Designing a minibinder against a mite PH and SEC7 domain protein

A phenylalanine near the target's N-terminus, surrounded by five residues of the starting binder, marks one end of this site. The target is PH and SEC7 domain-containing protein 1-like isoform X3 from Dinothrombium tinctorium, possibly a single domain of it. Nothing here is measured: structures and outcomes alike are predictions.

Target sequence: MLFTTVQNVLYMTDAESTKILANKLYNLNGFKKLDVANLLARKGRYWQMVAAEFFKNFDFSNESLDAALRKVFELIGNIDGVEDAKLLLKRFGLRYRQCNRTFISAIVVSKLTVKLMALNNNLHGKQVDHKVSCDEFIECVAGLNDGDDFAPDILKELYESIRKQPLYLKW

Starting binder, 74 residues: SLEELDNVSEKEFVKLLEKYGIPGVIFVVKQNPENEKRMKKLFAKSPDKLSKEDKEEIKKLLIEAIKEIIKEEQ

The predicted pose of the binder on its target:
Amino acid sequence: MLFTTVQNVLYMTDAESTKILANKLYNLNGFKKLDVANLLARKGRYWQMVAAEFFKNFDFSNESLDAALRKVFELIGNIDGVEDAKLLLKRFGLRYRQCNRTFISAIVVSKLTVKLMALNNNLHGKQVDHKVSCDEFIECVAGLNDGDDFAPDILKELYESIRKQPLYLKW
Amino acid sequence: SLEELDNVSEKEFVKLLEKYGIPGVIFVVKQNPENEKRMKKLFAKSPDKLSKEDKEEIKKLLIEAIKEIIKEEQ
Repeated sequence: MLFTTVQNVLYMTDAESTKILANKLYNLNGFKKLDVANLLARKGRYWQMVAAEFFKNFDFSNESLDAALRKVFELIGNIDGVEDAKLLLKRFGLRYRQCNRTFISAIVVSKLTVKLMALNNNLHGKQVDHKVSCDEFIECVAGLNDGDDFAPDILKELYESIRKQPLYLKW
Repeated sequence: SLEELDNVSEKEFVKLLEKYGIPGVIFVVKQNPENEKRMKKLFAKSPDKLSKEDKEEIKKLLIEAIKEIIKEEQ
């Protein structure tokens, strides 16, 4: 039994093996939302491959970054731990950039996403001394587009979207 | 310790595979082409006729991969 299972997996391609697990995660088949978020944020090449297959279930084409993030968080729920969130957001950024080639790189997507998460926590946090204005947010992300600025209208839309509605359903 | 993994019981070995997942451990085996080739040769004899020695060699390759996972997670 054990060695038969090892043999079967050995002769699978990496794509087949990771796709099977990724589809179970996407469908919450044997996993809670917190489990999915934690596994997609795990270090290592295996989990990077699983996460890549997981995000293929999303088509972010012509979606704004905030809308794409809300779709992901609806499935996986809130993310624990700042360091664990960084890997998940990087992996999200790779897929988002694949769907929206107008961004210069997945790194730029990931950096903007981190800033949107910080903005969300500032605007919707209960013990925050100073809530960031739209102009302050725009200044905060200046040069983040690989040395250039994002279009101000895009940043204004992102700010207002997050101000009106948090990125996560469970605050 | 990583060296303690060289002498795990059968029960401990099964628990390690459950903890890290067989697909993830095999993925790491495949990242070393010599280890993948060696494991495939052992299975080419027949899964239902693996000798005790062949099974121990397969276990050693799986343990080596688990050690790499532990290093990568640190």

That phenylalanine, F3, shares a mostly hydrophobic helical face with the target's V6, V9 and L10. The site continues past D14 to a second patch around R42 and Y46. Each variant is built on the best design so far and compared with it.

With I22S+P47H, predicted engagement of the target falls sharply, and no reliable pose emerges. The binder's I22, on helix 3, had rested against target T5, V6 and V9, whereas its loop residue P47 only grazed target Q7. Putting a small polar serine on that hydrophobic face is the likelier cause, but the mutations are not separated.

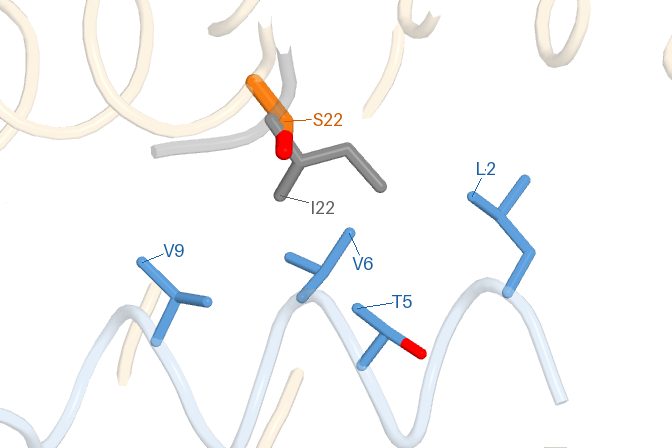
I22S laid onto the earlier pose near target L2, T5, V6 and V9, with the old side chain gray, the new one orange and target residues blue. Only one of the repeated predictions is pictured each time, with dashes for its possible hydrogen bonds; only those that persist from model to model count as bonds in the text.

With P23F+V28Y in helix 3, the binder is expected to bind better. P23 touched only target Y46, while the larger F23 reaches target V9, S17, I20 and L21. Y28 takes up contact with Y46, where V28 had no lasting partner. Both rings plausibly bury more surface, and the pair is carried forward without either earning sole credit.

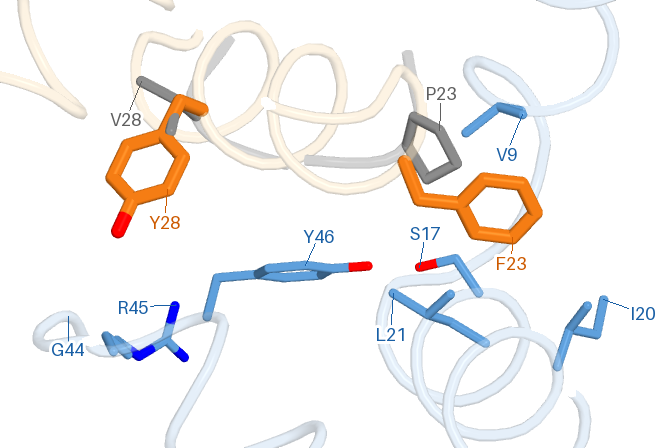
P23F+V28Y with target V9, S17, I20, L21, G44, R45 and Y46.

The predicted affinity with K19R, in helix 2, roughly equals that of the best design so far. The lysine brushed target R42; the arginine makes a backbone hydrogen bond to it but also brings like charges close. These effects may cancel, and K19 stays.

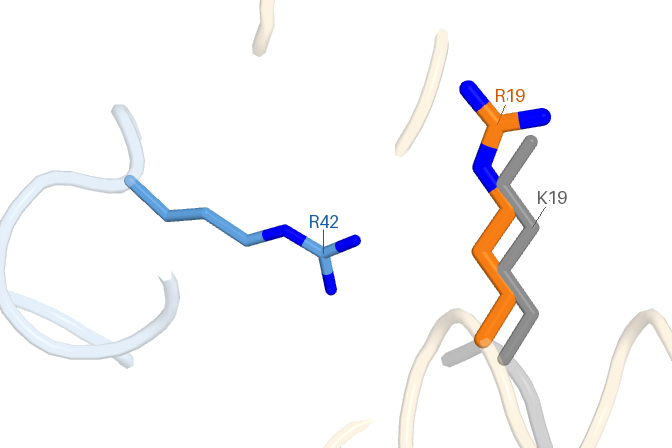
K19R beside target R42.

For the F27G variant, computed affinity declines. The binder's F27 ring, on helix 3, lay against target D14, Y46 and M49, and glycine scarcely reaches Y46. New contacts from binder F23 and Y28 apparently cannot replace the ring, and glycine may also loosen the helix.

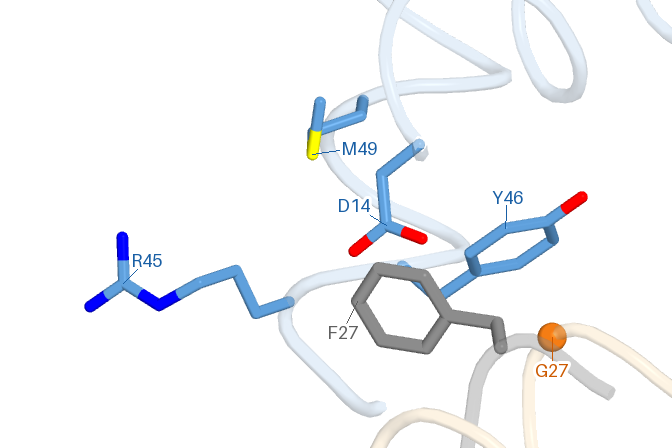
F27G with target D14, R45, Y46 and M49.

Following F27D, the modelled complex is less stable. Aspartate still touches target Y46 but gives up M49 and places a negative charge near target D14, which loses its salt bridge to binder K30. Lost bulk and repulsion probably both contribute, so F27 remains.

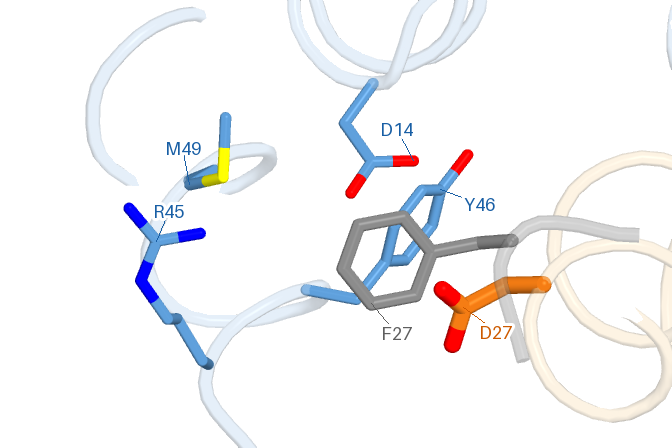
F27D with target D14, R45, Y46 and M49.

Introduced into helix 5, E72P is a predicted setback for binding. The glutamate sat against target G44, while proline finds no steady partner and may distort the helix end. Contacts from binder F27 to target M49 and binder Y28 to target Y46 also disappear.

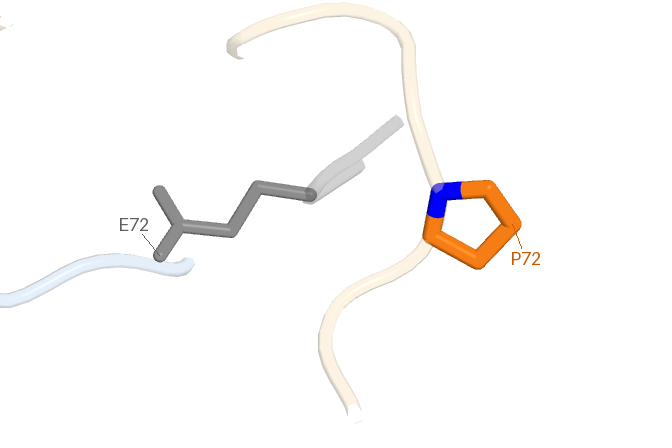
E72P, with the old binder laid onto the new pose and no target residue close enough to draw.

With E72T, modelled engagement also wanes. Threonine likewise loses target G44, the same two aromatic contacts go, and binder K30 loses its salt bridge to target D14. Proline's rigidity therefore seems an incomplete explanation; the longer glutamate, which stays, may help seat this edge.

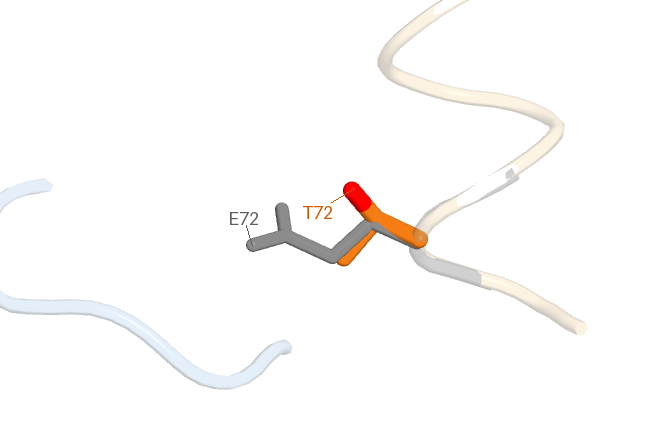
E72T, with the old binder laid onto the new pose and no target residue within drawing range.

With G24A in helix 3, the binder plausibly binds better in the model. The added methyl turns a glancing approach to target Y46 into a firm contact. Binder Y28 gains target R45 and a hydrogen bond to the Y46 backbone, although binder F23 leaves target L21. Alanine probably fills a small gap and steadies the helix, and it is kept.

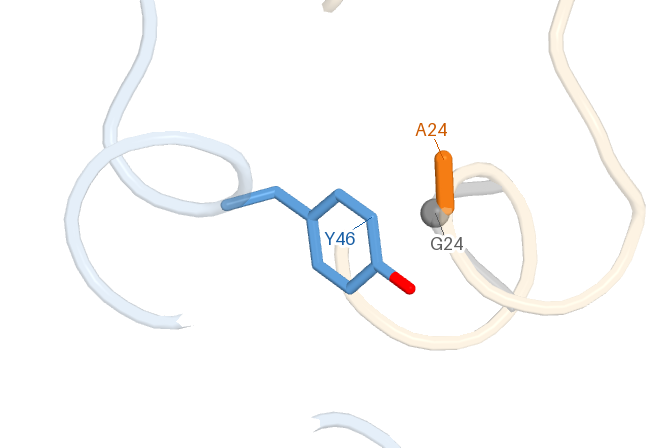
G24A beside target Y46.

The affinity predicted for F27V trails far behind that of the best design so far. Of the ring's target partners, now D14, R45, Y46 and M49, valine retains only Y46. Hydrogen bonds from binder Y28 and Q31 vanish too. Hydrophobicity alone seems insufficient here, as all three replacements lack phenylalanine's reach.

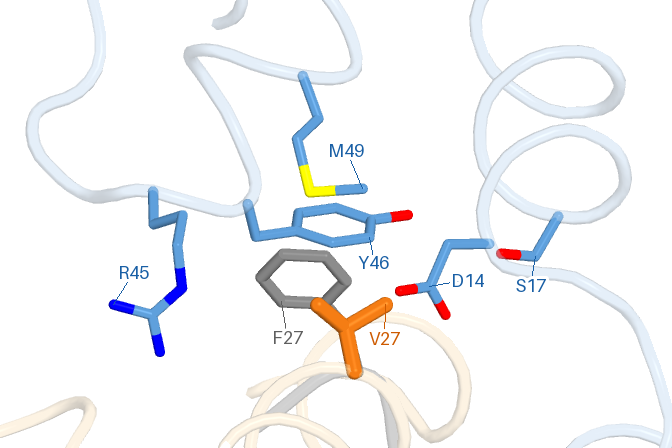
F27V with target D14, S17, R45, Y46 and M49.

For G21N, in the loop before helix 3, predicted affinity improves. Glycine had no consistent contact, whereas asparagine lies against target W47. Binder K19 gains a backbone hydrogen bond to target R42, and binder F23 picks up target L21 and Y46. These gains apparently outweigh the loss of hydrogen bonds from binder Y28 and Q31, and N21 is carried forward.

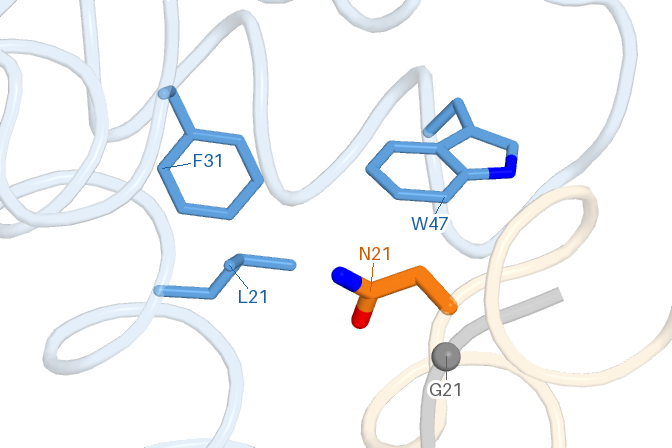
G21N with target L21, F31 and W47.

Following K19R on this newer background, the computed complex is about equally stable. Lysine and arginine both make the backbone hydrogen bond to target R42, so the swap seems to add nothing and is not adopted.

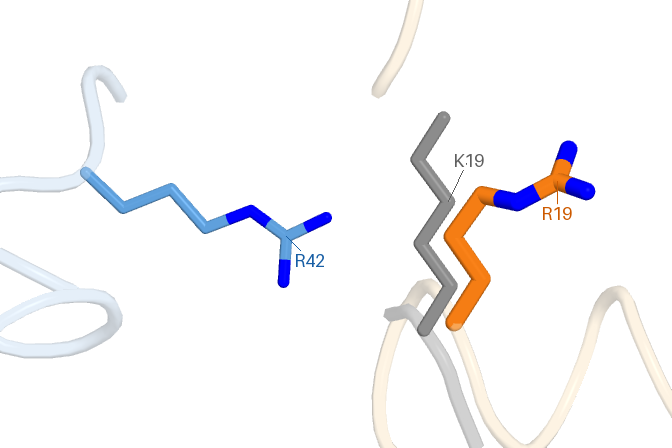
K19R on the newer background, beside target R42.

F13I+I26F is a large predicted setback. On helix 2, I13 meets target L2 more fully than F13 did; on helix 3, F26 touches the same target V6, V9 and L10 as I26. However, binder L17, I22 and F23 lose target L2, V6 and I20, respectively. The ring may crowd the interface, but the contacts explain neither the size of the drop nor which mutation causes it.

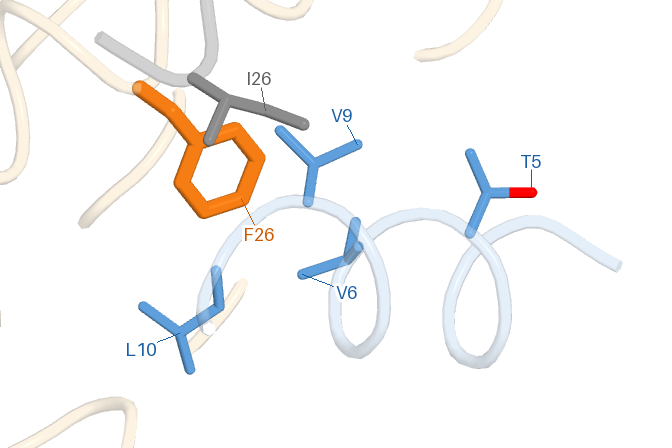
I26F with target T5, V6, V9 and L10.

With Y20E+F43N, predicted engagement weakens greatly. On helix 2, E20 forms a salt bridge to target R42, which Y20 only skirted. On helix 4, N43 keeps target Q7 and L10 and adds a backbone hydrogen bond to Q7, but abandons F43's contacts with target F3 and V6. Binder N21 also loses target W47. Uncovering hydrophobic surface may cost more than the polar bonds repay, though neither mutation is tested alone.

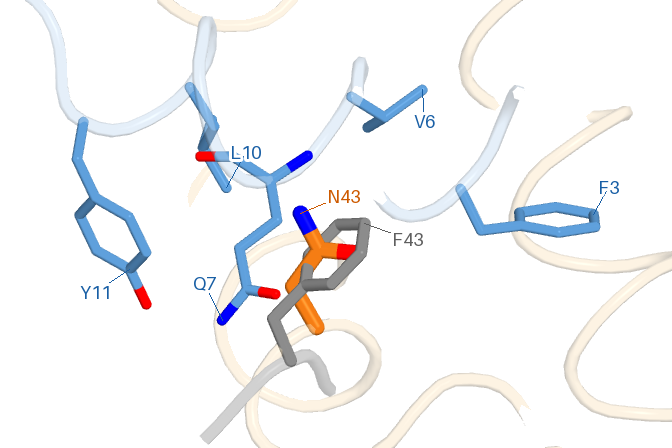
F43N with target F3, V6, Q7, L10 and Y11.

With Q31R+A44L, the binder is expected to bind about as well as before. On helix 3, Q31 was marginal to target D14 and R45; R31 forms a salt bridge with D14 but sits near the positive R45, while binder K30 loses its own bridge. On helix 4, L44 drops alanine's faint contact with target Y11. This looks like an exchange of partners, and neither mutation is kept.

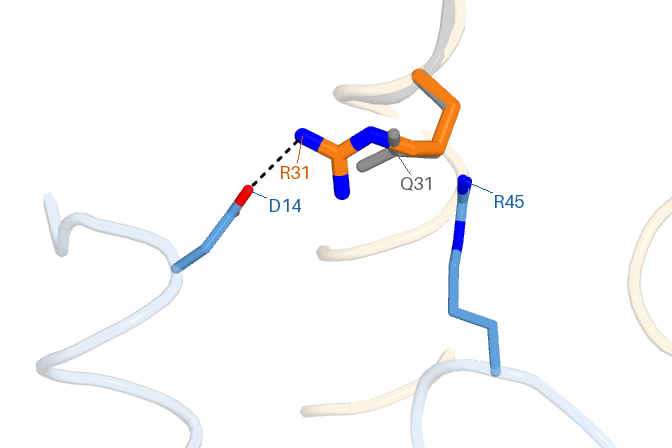
Q31R with target D14 and R45.

The computed affinity with M39V, in helix 4, about matches that of the best design so far. Both side chains touch target L10, suggesting that a smaller hydrophobic residue suffices, although binder I22 loses target V6. M39 stays.

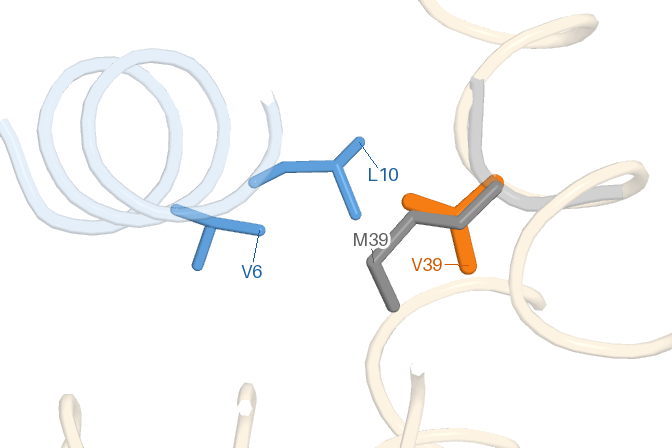
M39V with target V6 and L10.

The best design overall carries G21N+P23F+G24A+V28Y. It has a confidently modelled interface and is predicted to bind far better than the start.

Final binder: SLEELDNVSEKEFVKLLEKYNIFAVIFYVKQNPENEKRMKKLFAKSPDKLSKEDKEEIKKLLIEAIKEIIKEEQ

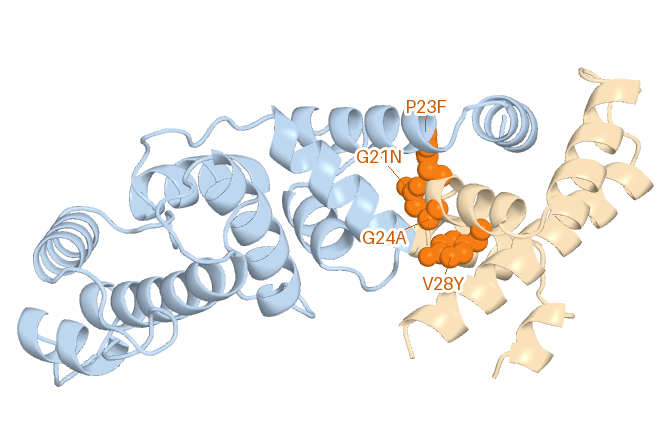
The whole final complex, with the target pale blue, the binder pale orange and side chains that differ from the start as orange spheres.

The predictions favor hydrophobic cover over the target's F3, V6, V9 and L10, supplied by binder I22, I26 and F43, with methionine or valine at 39. They favor extending that cover with F23 toward target I20 and L21, surrounding target Y46 with small A24 and aromatic F27 and Y28, and setting N21 against target W47. At the polar edge, the favored design pairs binder K30 with target D14 and binder E73 with target R42, and keeps binder E72 against target G44.

The predictions argue against small or acidic residues at binder position 27 and against proline or threonine at 72. On the evidence of paired mutations only, they also discourage polar residues at 22 and 43 and extra bulk at 26. Neither variant with a new salt bridge improves predicted binding, so closer contact with the target's hydrophobic and aromatic side chains looks the more promising direction.